# Editing an antibody Fv against the KH-like domain of Der

The target was the KH-like domain of the GTPase Der from *Solidesulfovibrio magneticus*.

Target sequence: IRIGTGELNRAMRASLDKHQPPLVNGRRAKFYYLTQAADAPPTFVFFVSDTERVRDSYIKYLENSLRKLFGIATAPVKVVCRASH

Starting Fv, numbered sequentially along each chain: VH: EVQLVESGGGLVQPGGSLRLSCVASGLTFSNSYLSWVRQAPGKGLEWVSAIDGDDDDTYYSDSVKGRFTISRDSSMNTLYLQMDSLRVEDTAVYFCARPLGVGIGGWYTGTLGLGYWGQGTLVTVSS VL: QSVVTQPPSVSAAPGQKVTISCSGGSFNIGLFTVSWYQQLPGTAPKLLIYDNDQRPSGIPDRFSGSKSGTSATLDITGLQTGDEADYYCGTIGSSFTRWVFGGGTKLTVL

This is the structural model for those sequences.
Amino acid sequence: IRIGTGELNRAMRASLDKHQPPLVNGRRAKFYYLTQAADAPPTFVFFVSDTERVRDSYIKYLENSLRKLFGIATAPVKVVCRASH
Amino acid sequence: EVQLVESGGGLVQPGGSLRLSCVASGLTFSNSYLSWVRQAPGKGLEWVSAIDGDDDDTYYSDSVKGRFTISRDSSMNTLYLQMDSLRVEDTAVYFCARPLGVGIGGWYTGTLGLGYWGQGTLVTVSS
Amino acid sequence: QSVVTQPPSVSAAPGQKVTISCSGGSFNIGLFTVSWYQQLPGTAPKLLIYDNDQRPSGIPDRFSGSKSGTSATLDITGLQTGDEADYYCGTIGSSFTRWVFGGGTKLTVL
Repeated sequence: IRIGTGELNRAMRASLDKHQPPLVNGRRAKFYYLTQAADAPPTFVFFVSDTERVRDSYIKYLENSLRKLFGIATAPVKVVCRASH
Repeated sequence: EVQLVESGGGLVQPGGSLRLSCVASGLTFSNSYLSWVRQAPGKGLEWVSAIDGDDDDTYYSDSVKGRFTISRDSSMNTLYLQMDSLRVEDTAVYFCARPLGVGIGGWYTGTLGLGYWGQGTLVTVSS
Repeated sequence: QSVVTQPPSVSAAPGQKVTISCSGGSFNIGLFTVSWYQQLPGTAPKLLIYDNDQRPSGIPDRFSGSKSGTSATLDITGLQTGDEADYYCGTIGSSFTRWVFGGGTKLTVL
């Protein structure tokens, strides 16, 4: 499956609005952008302010949100976070 | 009704200072990317600076970094731009702008484009 | 890398179609979404298109956007004399924290 970048970013915005990133050391990670880097398996790259503030449980939440929104029930999905610098 | 109103522009000599203000009504600056964008006479749009309405992290174009300071007062729904060491090339109309939507978690609202703009305030830097 | 290029001017007759291009690189337009702005003479910019191809409420469907690779386009159909304006594309620069605007395109309706 290949999902357009506009749809991905609208989905990310909705997911963040529903459940914001947790505080880690007094600040929240900022999620700047989402893109799809590969099709098989679908590989999603989140560009963030600081990877150290991104908890594994939050990444799982985002993955599950993407699965629900785009109908990716059981297929493997890869999620990667990269810092903006 | 949504309005952004800039003020504080005027005539100043090179090396001088001005402070611009932008007051919002009908929309919030909280949880939003708040920007200054300028336009020199007869020229295009140039992004100047932004502040994250959640945590007050600030960002600057290379042309103004070290000379301009963006800030806000969340209790007054007001955005500021302190401009120091002004140069002739800073002459422009200065707009404040905000993304179409608001959100938590930073810059993702920047992908919505700058949906709200003030009328602009003119800054003229001239001997 | 931070530069996004538009033609300086385009023109067409009323009722015609015009296409305005916005060219960049893999680290701005190739990676990020594009927005388009109309600036009528003496006024503030107005958002026409966001997320490459989405219209805010109140923008008629004769304005449409698209993106392919490192290039984006704004199409305006059914040109009206009131469409005579400057048009800008905008995107996020390589640092993810800075906006970048194209140089602008003056549309003349002849």

All structures and binding effects were computed rather than measured, and may be mistaken.

## 1. VH Thr111 and VL Leu31

The first candidate had arginine in place of VH Thr111, which hydrogen-bonded to target Arg13, and valine in place of VL Leu31, whose backbone bonded to target Tyr33. Predicted affinity turned out lower, and the starting design remained the running best. No reliable pose emerged. Repulsion from Arg13 was plausible, but the edits could not be separated.

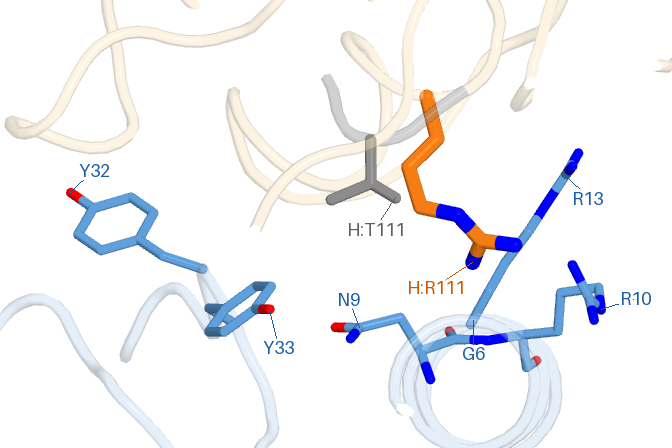
Arginine in place of VH Thr111 near target Arg10 and Arg13, with the old side chain gray, the new one orange and target residues blue. Only one of the repeated predictions is pictured each time, with dashes for its possible hydrogen bonds; only those that persist from model to model count as bonds in the text.

## 2. VH Ile104

Tyrosine was put in place of VH Ile104, which lay against target Gln20 in CDR-H3. The variant behaved as an improved binder in the model and became the running best. Tyr104 reached target Pro21 and Arg28 as well as Gln20, suggesting that the ring covered more of these loops. VH Tyr108 also exchanged its contacts with target Arg13 and Asp17 for packing on Lys30.

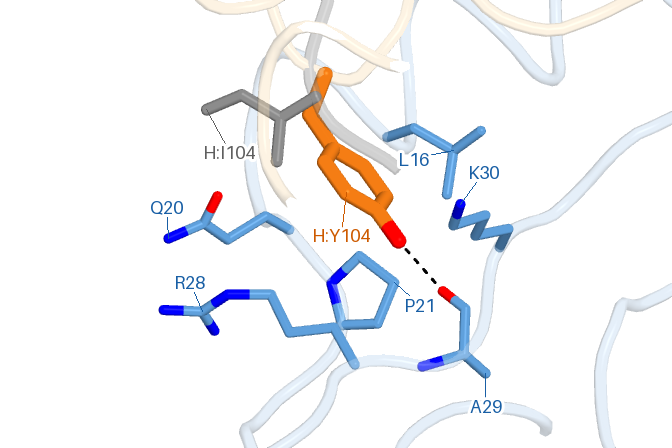
Tyrosine in place of VH Ile104, with target Gln20, Pro21 and Arg28.

## 3. VH Thr109

This candidate carried arginine in place of VH Thr109, which rested on target Tyr32. It was predicted to lose affinity and was set aside. Arg109 still met Tyr32 but brought a positive charge close to target Lys30, against which VH Tyr108 no longer packed. Repulsion probably contributed.

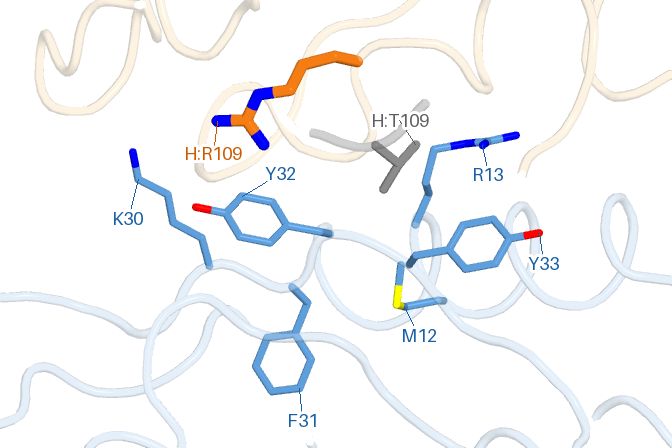
Arginine in place of VH Thr109, with target Lys30 and Tyr32.

## 4. VH Asp52 and VL Ser95

Valine was introduced in place of VH Asp52, a salt-bridge partner of target Lys30, and glycine in place of VL Ser95, which grazed target Ser84. Against the running best, computed binding was worse, and neither edit was kept. The pose was uncertain. Valine cannot pair with lysine's charge, making the lost bridge a likely but unproven cause.

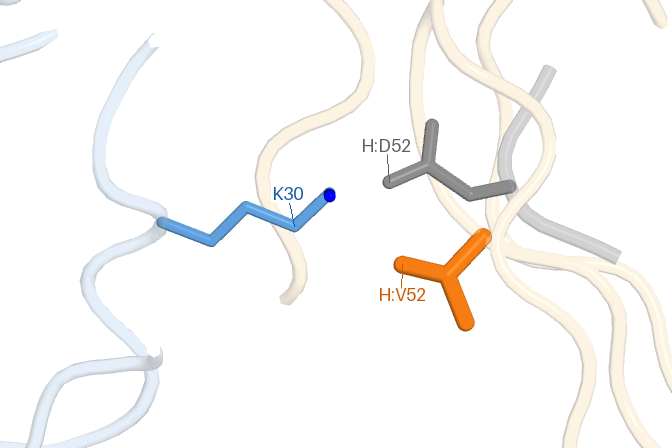
Valine in place of VH Asp52, with target Lys30.

## 5. VH Tyr104 and VL Asp53

The edits were valine in place of VH Tyr104, which covered target Gln20, Pro21 and Arg28, and tyrosine in place of VL Asp53, at the fringe of target Arg10. Under these edits, predicted affinity went down sharply, and both were discarded. The binder could not be placed with confidence. Either reduced loop coverage or the loss of an acid near Arg10 might have mattered.

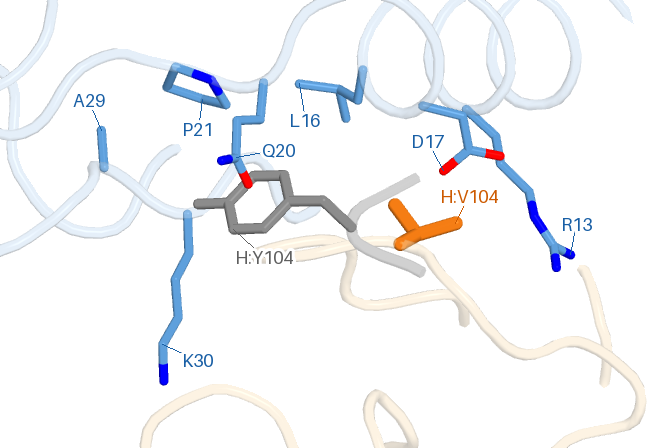
Valine in place of VH Tyr104, with target Gln20, Pro21 and Lys30.

## 6. VH Leu112

Tryptophan was tried in place of VH Leu112, which packed against helical target Arg13. With it introduced, modelled affinity fell, so leucine stayed. The indole may have been too bulky beside the helix, although no dependable pose was available to show this.

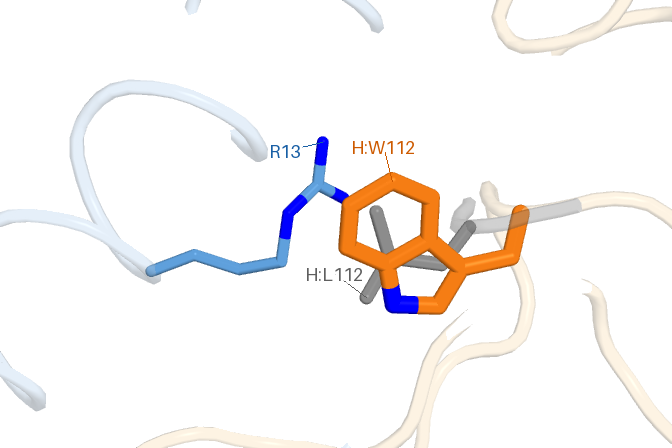
Tryptophan in place of VH Leu112, with target Arg13.

## 7. VH Thr109 and VL Asp51

Alanine went in place of VH Thr109, beside target Tyr32, and tyrosine in place of VL Asp51, which formed salt bridges with target Arg10 and Arg13. Predicted affinity turned out far lower, and the running best stood. The binding geometry was unresolved. Removing the arginines' counter-charge seemed the likelier cause, though the alanine may have contributed.

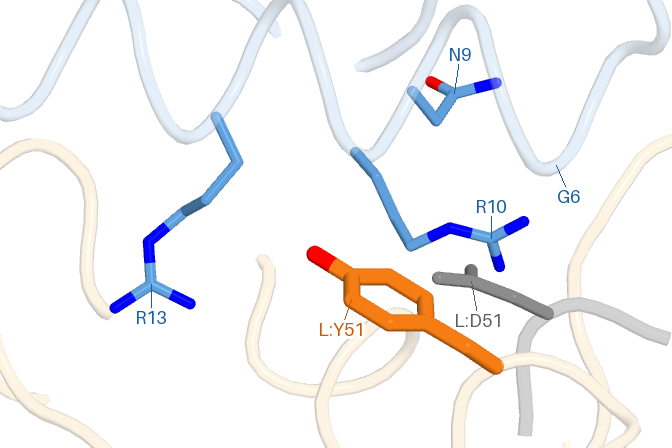
Tyrosine in place of VL Asp51, with target Arg10 and Arg13.

## 8. VH Asp55 and VH Tyr104

This candidate had tyrosine in place of VH Asp55, salt-bridged to target Arg27 and Lys30, and arginine in place of VH Tyr104, which lay on target Gln20, Pro21 and Arg28. It behaved as a better binder in the model, and both edits were carried forward.

The pose shifted. Tyr55 packed on Arg27 and hydrogen-bonded to the Arg28 backbone, while Arg104 only brushed target Asp17. VH Asp54 took up a salt bridge with Lys30, and VH Gly106 paired backbones with target Phe31. VH Asp57 and Tyr59 lost their bonds to Lys30, as did VH Thr111 to target Arg13. The gain may have reflected the whole rearrangement.

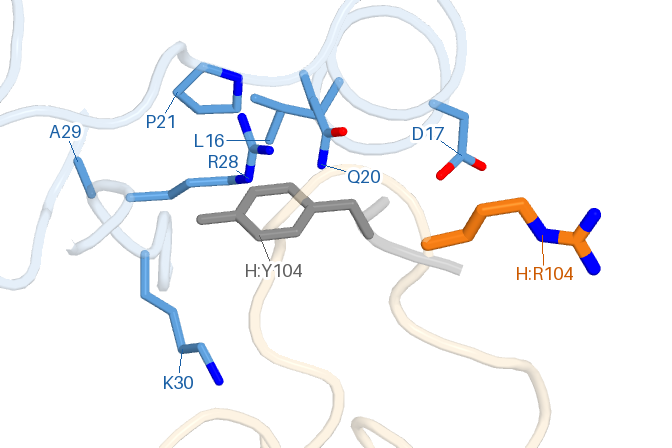
Arginine in place of VH Tyr104, with target Asp17, Gln20 and Pro21.

## 9. VL Leu31 and VL Thr33

In CDR-L1, phenylalanine was put in place of VL Leu31 and valine in place of VL Thr33. Both original residues bonded through their backbones to target Tyr33, and the threonine also touched target Thr5. The variant was predicted to gain affinity and became the running best. Both backbone bonds survived, Val33 kept the Thr5 contact, and Phe31 packed on target Tyr33, Thr35 and Phe47. Covering this largely aromatic strand surface probably helped, despite the loss of a hydrogen bond from VL Asn52 to Thr5.

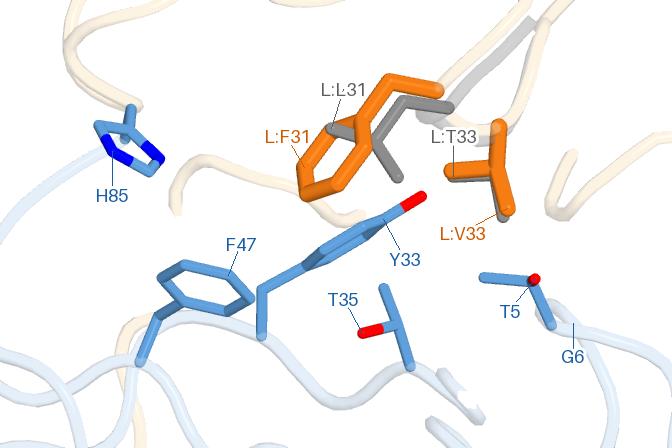
Phenylalanine in place of VL Leu31 and valine in place of VL Thr33, with target Thr5, Tyr33, Thr35 and Phe47.

## 10. VH Tyr108 and VL Phe32

Serine was introduced in place of VH Tyr108, which packed on target Lys30 and Tyr32 and paired backbones with target Phe31. Tyrosine went in place of VL Phe32, a neighbor of target Tyr33. Computed binding was about equivalent to the running best, which was retained. Ser108 kept the backbone bond and the contact with target Tyr32, while the new VL tyrosine scarcely reached Tyr33. The ring at VH 108 thus appeared dispensable in this combination.

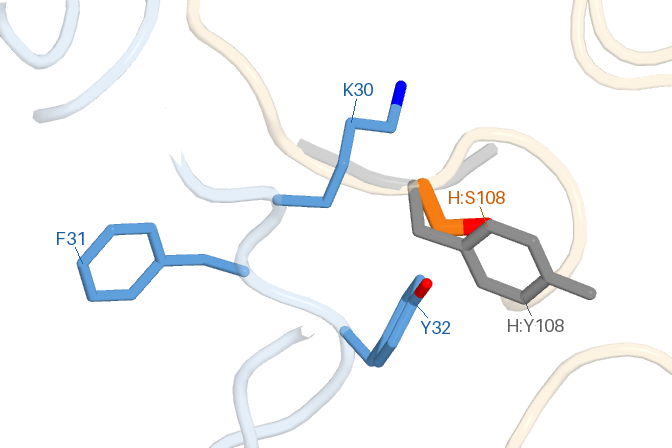
Serine in place of VH Tyr108, with target Lys30, Phe31 and Tyr32.

## 11. VH Arg104 and VH Tyr108

Aspartate went in place of VH Arg104, whose backbone now bonded to target Asp17, and tryptophan in place of VH Tyr108, which lay along target Lys30, Phe31 and Tyr32. Predicted affinity held roughly steady, and neither edit was adopted. Trp108 reproduced the tyrosine's contacts, and Asp104 lightly touched target Gln20. Tolerance of the charge reversal suggested that a positive charge at 104 was not essential.

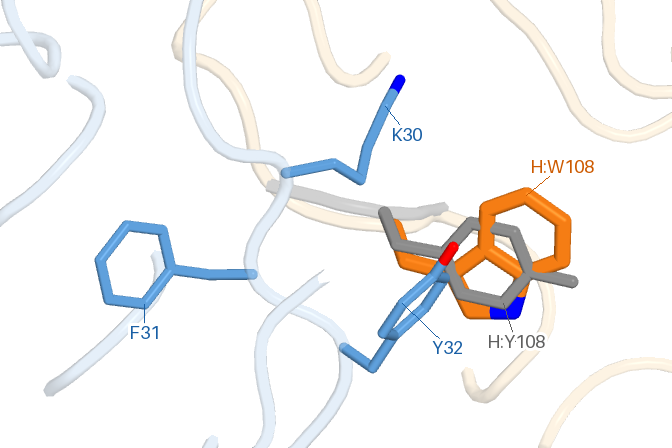
Tryptophan in place of VH Tyr108, with target Lys30, Phe31 and Tyr32.

## 12. VH Gly106 and VH Tyr108

The edits were serine in place of VH Gly106 and valine in place of VH Tyr108, both backbone partners of target Phe31. With these introduced, modelled affinity fell, and the candidate was dropped. Val108 still packed on target Lys30 and Tyr32, and Ser106 skimmed target Pro21, Ala29 and Lys30, but neither bonded to Phe31. Losing this pairing probably mattered, whichever edit disrupted it.

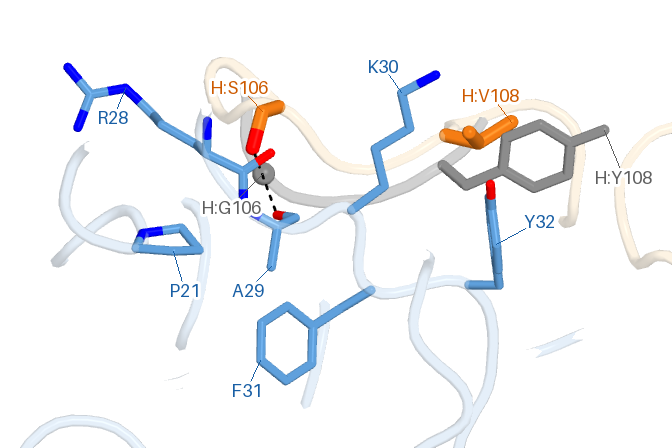
Serine in place of VH Gly106 and valine in place of VH Tyr108, with target Lys30, Phe31 and Tyr32.

## 13. VH Gly103 and VH Arg104

Leucine was put in place of both VH Gly103, which grazed target Asp17, and VH Arg104, whose backbone bonded to it. Predicted affinity turned out lower, leaving the running best unchanged. Leu103 found no stable partner, and Leu104 lay against Asp17 without the bond. A hydrophobic group beside a carboxylate, or lost glycine flexibility, could have been responsible.

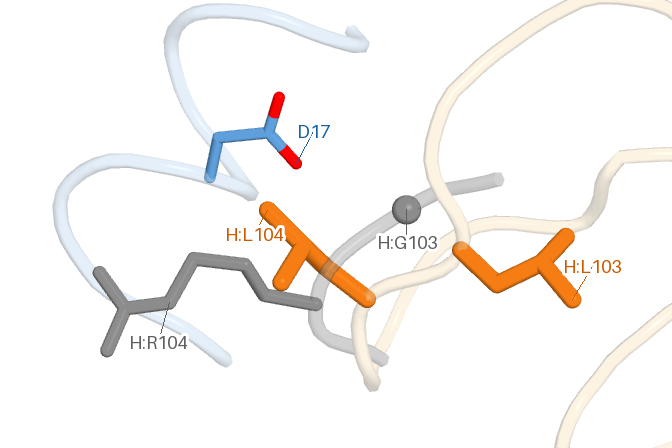
Leucines in place of VH Gly103 and Arg104, with target Asp17.

## 14. VH Gly106 and VL Asp51

This candidate carried glutamate in place of VH Gly106, the backbone partner of target Phe31, and tryptophan in place of VL Asp51, which touched target Gly6 and bridged Arg10 and Arg13. It behaved as a severely compromised binder in the model and was rejected. Glu106 made only glancing contacts, and Trp51 rested on target Asn9. The salt bridges and Gly106's pairing vanished, as did the bond from VL Phe31 to target Tyr33. New contacts elsewhere apparently could not compensate.

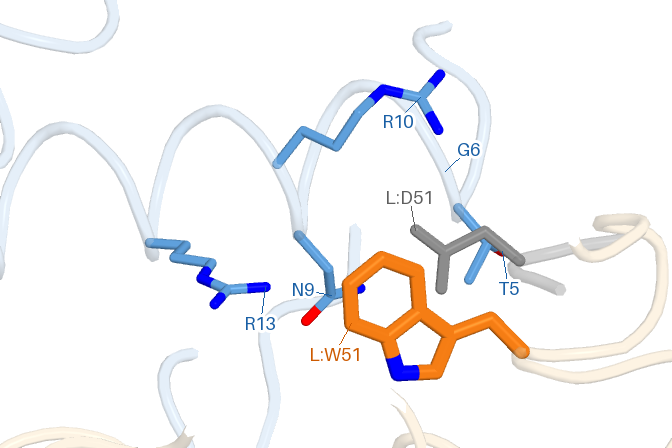
Tryptophan in place of VL Asp51, with target Asn9, Arg10 and Arg13.

## 15. VL Phe31

Valine alone was tried in place of VL Phe31, which covered target Tyr33, Thr35 and Phe47. The variant was predicted to lose affinity, so phenylalanine stayed. Val31 preserved the backbone bond to Tyr33 but none of the packing, and VL Asp51 lost touch with target Gly6. This single edit supported a contribution from the ring itself.

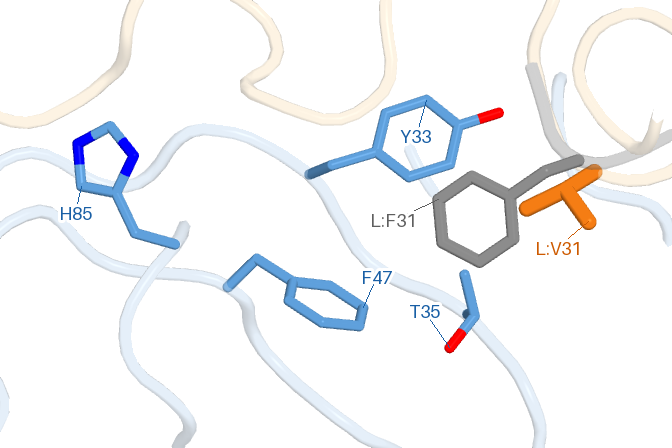
Valine in place of VL Phe31, with target Tyr33, Thr35 and Phe47.

## 16. VH Tyr55 and VL Phe31

Valine in place of VL Phe31, on the same aromatic patch, was combined with glycine in place of VH Tyr55, which engaged target Arg27 and Arg28. Against the running best, computed binding was far worse, and both edits were discarded. Val31 again kept only its backbone bond, and Gly55 made no lasting contact. Because the drop exceeded that with valine alone, Tyr55 probably contributed as well.

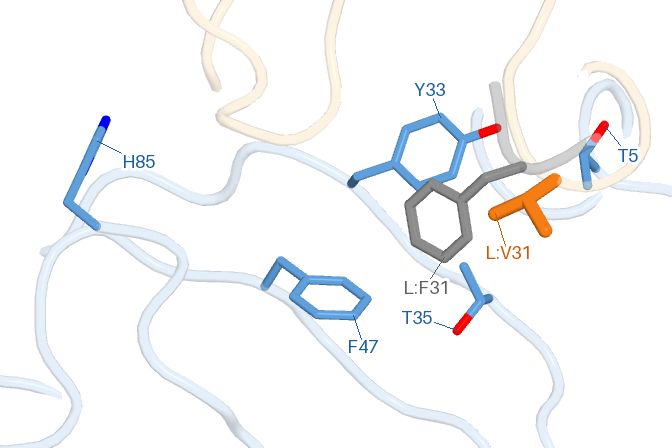
Valine in place of VL Phe31, with target Thr5, Tyr33, Thr35 and Phe47.

## The resulting design and the target's preferences

Candidate 9 was the best overall, with a confidently modelled interface and far better predicted binding than the start. It differed from the start by VH Tyr55, VH Arg104, VL Phe31 and VL Val33.

Final Fv: VH: EVQLVESGGGLVQPGGSLRLSCVASGLTFSNSYLSWVRQAPGKGLEWVSAIDGDYDDTYYSDSVKGRFTISRDSSMNTLYLQMDSLRVEDTAVYFCARPLGVGRGGWYTGTLGLGYWGQGTLVTVSS VL: QSVVTQPPSVSAAPGQKVTISCSGGSFNIGFFVVSWYQQLPGTAPKLLIYDNDQRPSGIPDRFSGSKSGTSATLDITGLQTGDEADYYCGTIGSSFTRWVFGGGTKLTVL

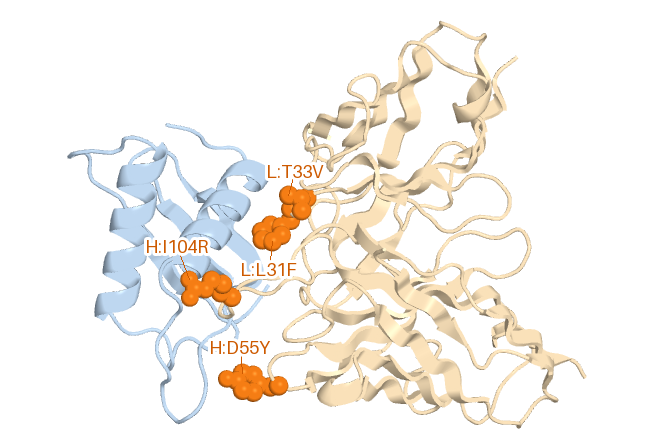
The whole final complex, with the target pale blue, the binder pale orange and side chains that differ from the start as orange spheres.

The predictions favored acids facing the target's basic residues: VL Asp51 at Arg10 and Arg13, and VH Asp52 at Lys30, although neither was edited alone. They also favored aromatic rings at VL 31, over target Tyr33, Thr35 and Phe47, and at VH 55, against target Arg27. VH Trp107 on the target helix and VL Phe96 on the aromatic patch supplied further packing but were never varied.

Backbone bonds appeared to anchor the loops, joining VL 31 and 33 to target Tyr33, and VH 106 and 108 to target Phe31. Glycine was preferred at VH 106, whereas VH 108 tolerated small or large side chains when the pairing survived, and VH 104 accepted either charge in the combinations tried. The predictions argued against arginine at VH 109 near target Lys30, tryptophan at VH 112, aromatic replacements for VL Asp51, and small side chains at VL 31 or VH 55.